Target, a nuclear transport factor 2 family protein from Burkholderiales: MDALHALIDRYCQGWSDPDADTRARLLREVLTPDATYADPHTPAALPVDALIGHIAAVMARFPGAQVRRTSRVDVHHDAARFHWQVALAGGGTLPESVDFIDLEPGHGRIRRIVGFFGPIDPRGAVSLL

Starting design, a 63-residue minibinder: MVTKEELENYLENMIRYFEAQKKDLSAEPPSEMTPAQKEDRKQAIDFFEWMIEYYEERKKQLQ

This is the structural model for those sequences.
Amino acid sequence: MDALHALIDRYCQGWSDPDADTRARLLREVLTPDATYADPHTPAALPVDALIGHIAAVMARFPGAQVRRTSRVDVHHDAARFHWQVALAGGGTLPESVDFIDLEPGHGRIRRIVGFFGPIDPRGAVSLL
Amino acid sequence: MVTKEELENYLENMIRYFEAQKKDLSAEPPSEMTPAQKEDRKQAIDFFEWMIEYYEERKKQLQ
Repeated sequence: MDALHALIDRYCQGWSDPDADTRARLLREVLTPDATYADPHTPAALPVDALIGHIAAVMARFPGAQVRRTSRVDVHHDAARFHWQVALAGGGTLPESVDFIDLEPGHGRIRRIVGFFGPIDPRGAVSLL
Repeated sequence: MVTKEELENYLENMIRYFEAQKKDLSAEPPSEMTPAQKEDRKQAIDFFEWMIEYYEERKKQLQ
């Protein structure tokens, strides 16, 4: 497993670890100090400290759940994307979602995360003929 | 620049998505679920309701 996949999996552990201090440490290791996070549920793009609080609030609804990467990480230039889902403690799952990320040069850390819930809606597709 | 119509369409799509997820999950009868499976189902339904309420409120604020 390459370094980029390991980085993304450590990011997912920053959501999943039951210990709040461990989650915060992991996120500060994998994110640049100026990183931002946004998904459709956040009111704005969140800096790292606000993201840590956001994760705590979301994951409190799912005691024992895990956020896991469910696809390979696609990458080009300093941009990447991957699928993820919540695996619930009883063996169930929430639907798969996608994150798009910007990486710092050298790809050691993440500079920006933008997530979308669920798949792209295929309704309204246009023909490419 | 995001237009009001584009944002309203996105919020409506998110409501529709989470309502469909909730409907699909609620349609399965819980007749032979373990306690852990019942808790998972409750957590998922509660999450979908939370999302729907959030997006409905955001949609109202655009009006």

The target site has a largely nonpolar surface formed by Phe62, Leu88, Leu94, Pro95 and Phe117, alongside Pro40, His41, Arg61 and a glycine loop, Gly90 to Gly92. Binder helix 1 lies against target Phe117 to Pro119, while helix 2 runs from the glycine loop past target Phe62 to His41.

Every structure and binding outcome here is computed, with nothing measured. Each variant is made from the running best, and its changes carry forward only if it takes that place.

## Variant 1: Q21V, D46S, R58L

Together, Q21V, D46S and R58L are predicted to diminish binding sharply. Binder Gln21 originally rests on target Pro95, Asp46 grazes target Arg61, and Arg58 has no consistent partner. The variant cannot be placed reliably on the target, so contacts cannot explain the loss.

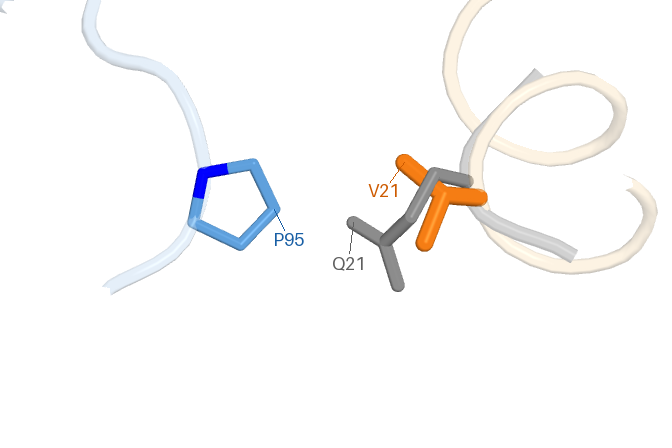
Q21V near target Pro95, with the old side chain gray, the new one orange and the target blue. These views use one predicted model apiece and draw its polar contacts as dashes; the description keeps to bonds found in a majority of the models.

## Variant 2: Y17F, Y54D

Y17F with Y54D leaves predicted binding about the same. Binder Phe17 keeps target Gly118 and Pro119 and adds Pro95, suggesting the hydroxyl is dispensable. Binder Asp54 still hydrogen-bonds to target His41, and new bonds from binder Arg58 to the target's Pro40 and His41 backbone may offset the lost ring.

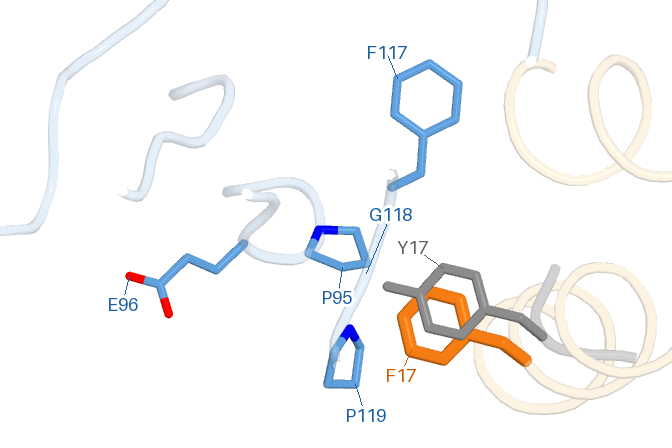
Y17F beside target Pro95, Gly118 and Pro119.

## Variant 3: Y17M

The Y17M variant is expected to be a weaker binder. Methionine reaches target Pro119 but loses Gly118. A flat ring probably covers this glycine-proline stretch better than a flexible chain.

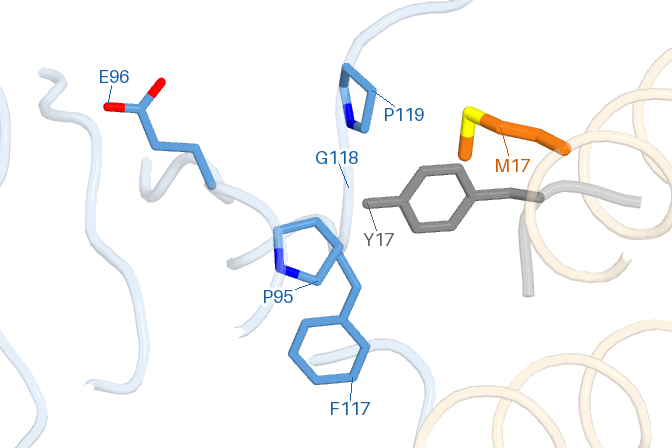
Y17M beside target Gly118 and Pro119.

## Variant 4: M14R, Q43K, W50Y

The calculation disfavors M14R, Q43K and W50Y. Binder Arg14 trades packing against target Phe117 for a hydrogen bond to the Pro119 backbone, and the smaller Tyr50 loses target Arg61. Binder Lys43 stays on target Phe62. Contacts with target Pro40 and Leu94 also shift, and reduced packing is a plausible cause.

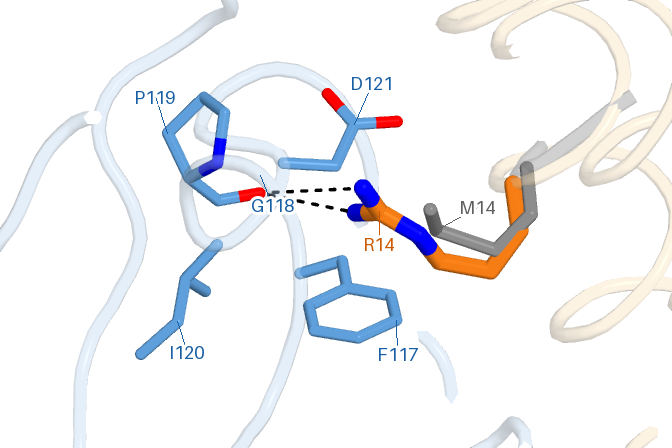
M14R near target Phe117 and Pro119, with the old binder laid onto the new pose.

## Variant 5: F18W

F18W is predicted to boost binding, giving a new running best. On helix 1, Phe18 meets only target Phe117, whereas tryptophan also spans Pro95 and Gly118, probably burying more nonpolar surface. Elsewhere, binder Asp46 gains a salt bridge to target Arg61, and binder Arg16 no longer sits near the like-charged target Arg123.

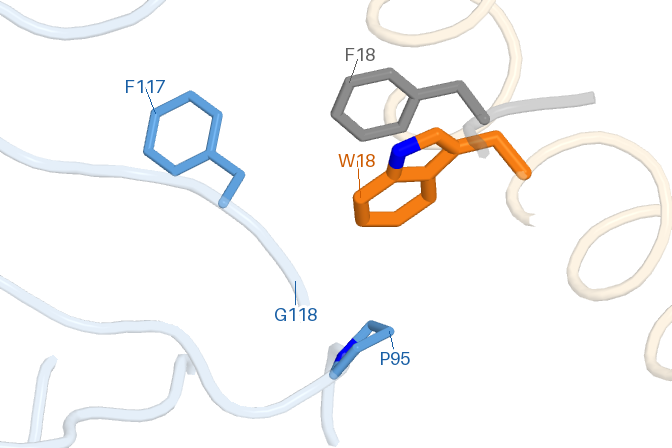
F18W with target Pro95, Phe117 and Gly118.

## Variant 6: E6N, F47M

With E6N and F47M, the design is predicted to bind worse. Binder Phe47, on helix 2, touches target His41, Phe62, Leu94 and Phe117, but methionine retains only Phe62 and Leu94. Binder position 6 is peripheral, making the lost ring the likelier cause.

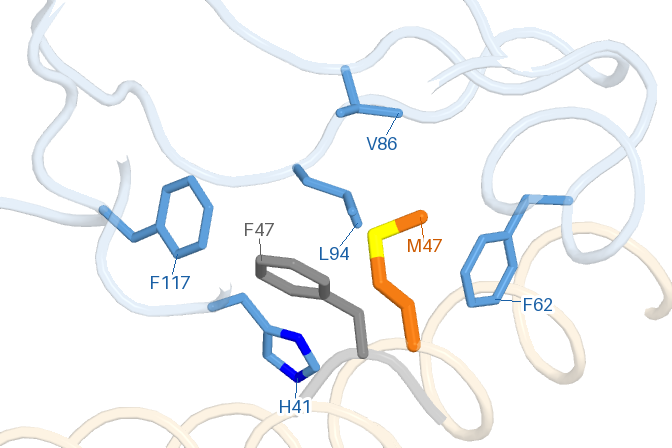
F47M among target His41, Phe62, Leu94 and Phe117.

## Variant 7: Y17E, A36P, Y54W

Y17E, A36P and Y54W are expected to yield a weaker binder. Glutamate gives up the tyrosine's packing against target Pro119 and Pro122, which offer its charge no partner. That may outweigh the hydrogen bond from binder Trp54 to the target Pro40 backbone. Binder position 36 remains marginal.

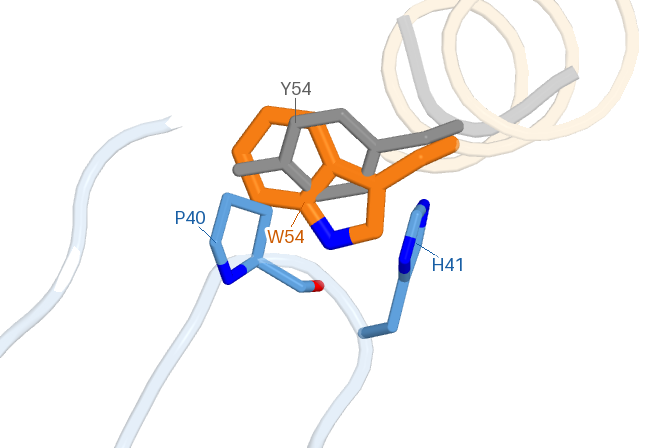
Y54W beside target Pro40 and His41.

## Variant 8: M14W, F47L, M51S

The calculation is roughly indifferent to M14W, F47L and M51S. Binder Leu47 and Ser51 largely withdraw from target His41 and Phe117, while Trp14 adds target Gly118 and Pro119. Gains on helix 1 may balance losses on helix 2.

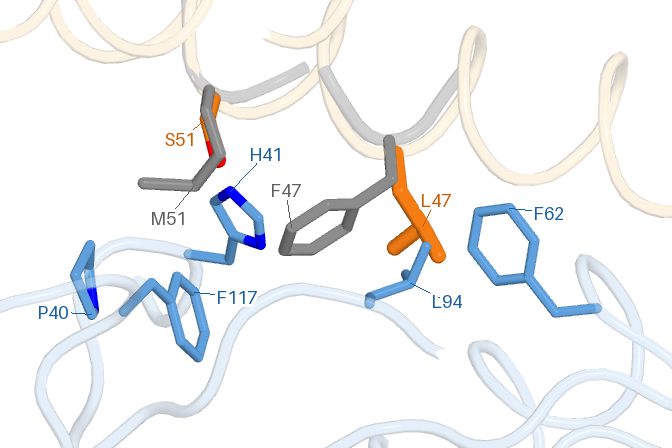
F47L and M51S near target His41, Phe62, Leu94 and Phe117.

## Variant 9: A36M, Q43F, F48V

Combining A36M, Q43F and F48V is predicted to diminish binding. Binder Met36 now lies against target Ala89 and Gly90, and Phe43 adds target Pro63, but the short Val48 loses target Pro95. The added contacts apparently fail to replace the ring at 48.

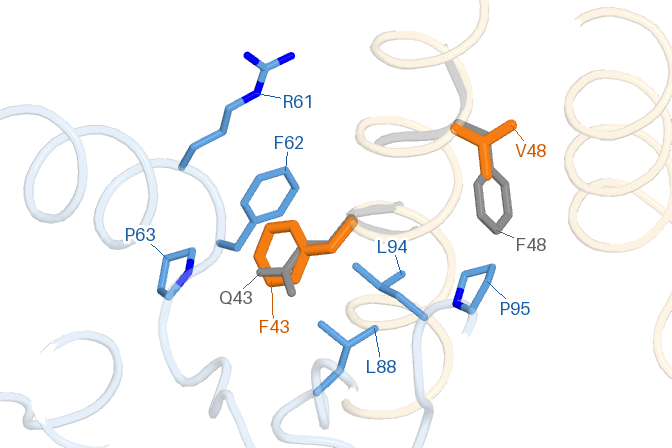
Q43F and F48V with target Phe62, Pro63 and Pro95.

## Variant 10: E6A, D40E, F47L

A variant carrying E6A, D40E and F47L is predicted to bind far worse, and no dependable complex emerges. In the running best, Asp40 hydrogen-bonds to the backbone of target Gly90, Gly91 and Gly92. Glutamate may be too long for that geometry, though losing the binder's Phe47 ring could contribute.

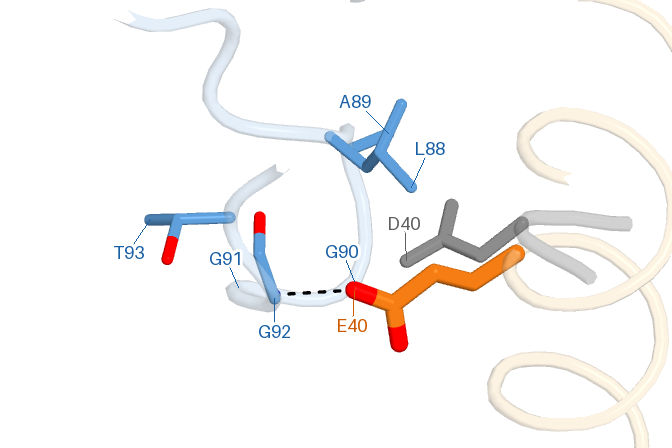
D40E at the target loop from Leu88 to Thr93.

## Variant 11: A20W, Q43R, F48M

A20W, Q43R and F48M are strongly disfavored by the calculation. Binder Met48 loses target Pro95, and Trp20 only brushes target Arg123. Binder Arg43 bonds to the backbone of target Arg61, but the salt bridge from binder Asp46 disappears, perhaps disturbed by the added positive charge.

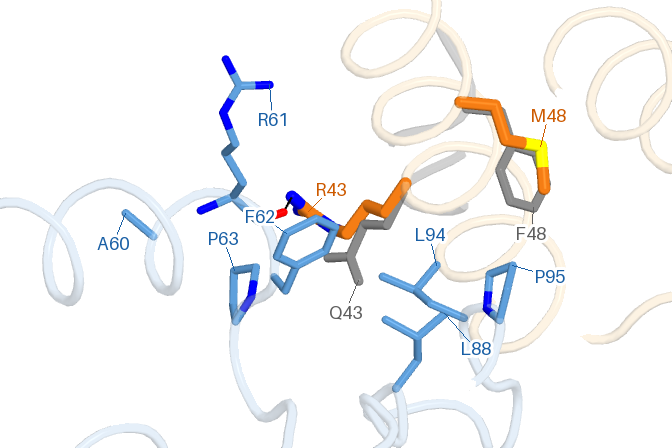
Q43R and F48M with target Arg61, Phe62 and Pro95.

## Variant 12: L25A, Q43L, M51Q

With L25A, Q43L and M51Q, the design is expected to be a stronger binder and becomes the running best. Binder Leu43 gives target Phe62 a nonpolar partner, and Gln51 hydrogen-bonds to target His41 while staying against Phe117. Binder Trp50 also gains a bond to His41 and reaches target Val58. Binder Ala25 makes no lasting contact, and no single change can be credited.

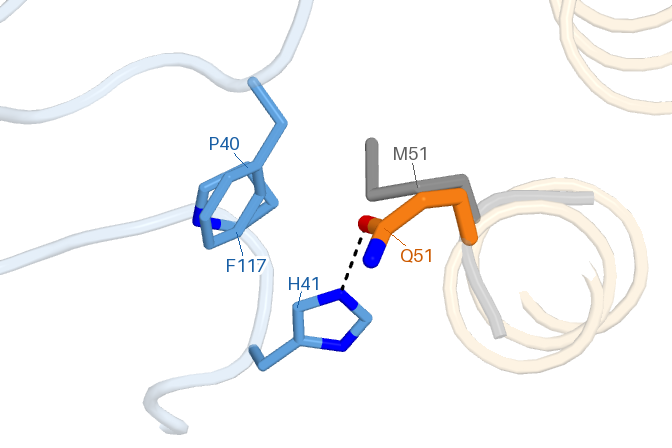
M51Q near target Pro40, His41 and Phe117.

## Variant 13: Q37D, D46E

Q37D and D46E make little difference to predicted binding. Binder Glu46 preserves the salt bridge to target Arg61 and the contact with Phe62, so either acid seems to serve. Binder position 37 still only skims target Gly90.

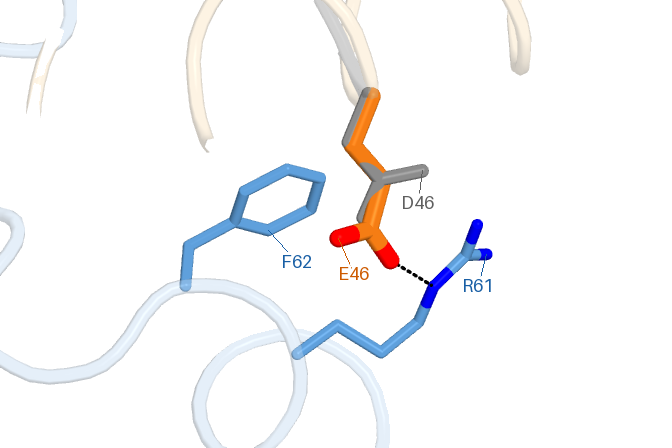
D46E beside target Arg61 and Phe62.

## Variant 14: Q37N, L43Q, W50M

After Q37N, L43Q and W50M, the design is predicted to bind worse. Binder Trp50 covers target His41, Val58, Arg61 and Phe62, whereas methionine keeps only Arg61 and cannot donate the hydrogen bond to His41. Returning polar glutamine to target Phe62 may add to the cost, while binder position 37 stays peripheral.

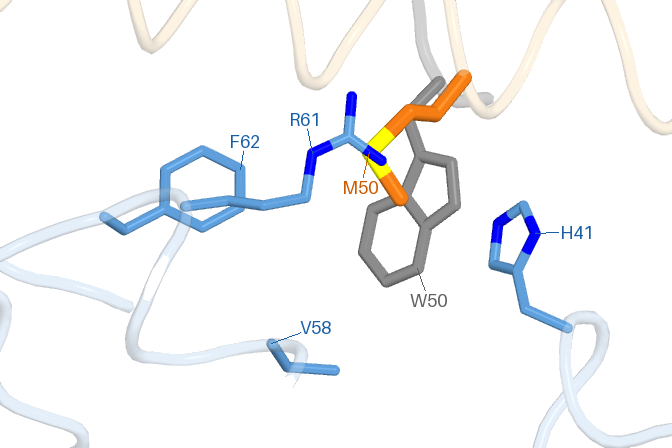
W50M among target His41, Val58, Arg61 and Phe62.

## Variant 15: D40A

D40A alone is disfavored by the calculation. Alanine still touches target Leu88 and Gly90 but loses the hydrogen bonds to the glycine loop. This suggests the carboxylate matters as an acceptor for the loop's backbone NH groups.

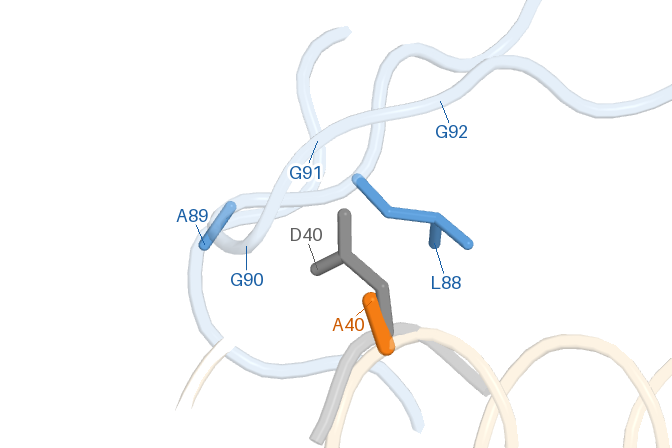
D40A at target Leu88 through Gly92.

## Variant 16: A36S

A36S leaves expected binding essentially unchanged. Both side chains scarcely reach target Gly90, so the hydroxyl appears to add nothing.

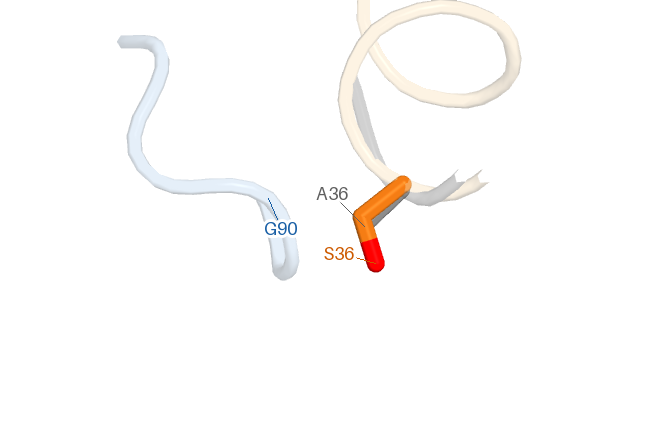
A36S near target Gly90.

## Variant 17: F47Y, Y54V

F47Y and Y54V are favored by the calculation, and both are kept. Binder Tyr47 retains target Phe62, Leu94 and Phe117 and extends to Val86. The smaller Val54 still meets target Pro40 and His41. Binder Glu53 gains a salt bridge to target Arg61, while binder Leu43 and Trp50 reach target Leu88 and Phe117, respectively. Helix 2 may seat more snugly, though the two changes' effects cannot be separated.

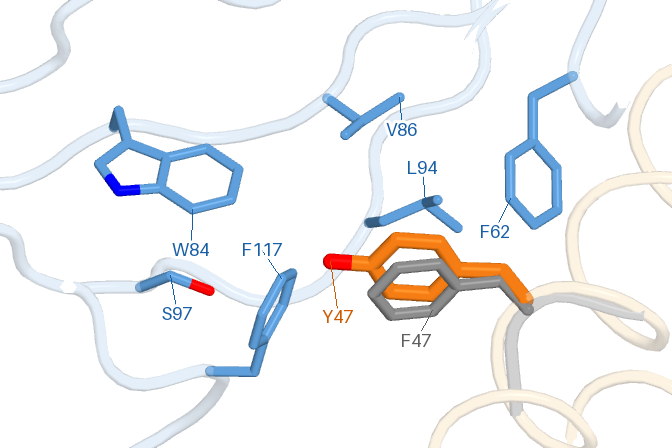
F47Y among target Phe62, Val86, Leu94 and Phe117.

## The final design

Variant 17 is the overall best and is predicted to bind far better than the start, with a confidently modelled interface. It carries F18W, L25A, Q43L, F47Y, M51Q and Y54V.

Final sequence: MVTKEELENYLENMIRYWEAQKKDASAEPPSEMTPAQKEDRKLAIDYFEWQIEVYEERKKQLQ

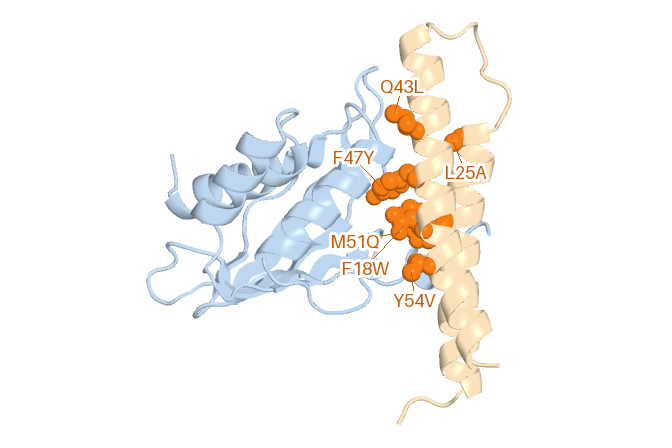
The final complex, with the target pale blue, the binder pale orange and side chains that differ from the start as orange spheres.

## What this target wants

On binder helix 1, the predictions favor an aromatic ring at 17 against target Pro119 and tryptophan at 18 over target Phe117 and Gly118. On helix 2, they favor aspartate at 40 to grip the glycine loop. Single changes support all three preferences.

Combined changes point to aromatics at binder 47 and 48 for the nonpolar surface around target Leu94, and tryptophan at 50 between target His41 and Phe62. They also favor leucine at 43 and glutamine at 51, with acids at 46 and 53 facing target Arg61. Binder position 54 does not appear to need a ring.

The predictions argue against removing the rings at binder 17, 48 or 50, replacing Asp40, or placing a positive charge at 43. Losing the ring at 47 is tolerated only in a variant that adds tryptophan at 14.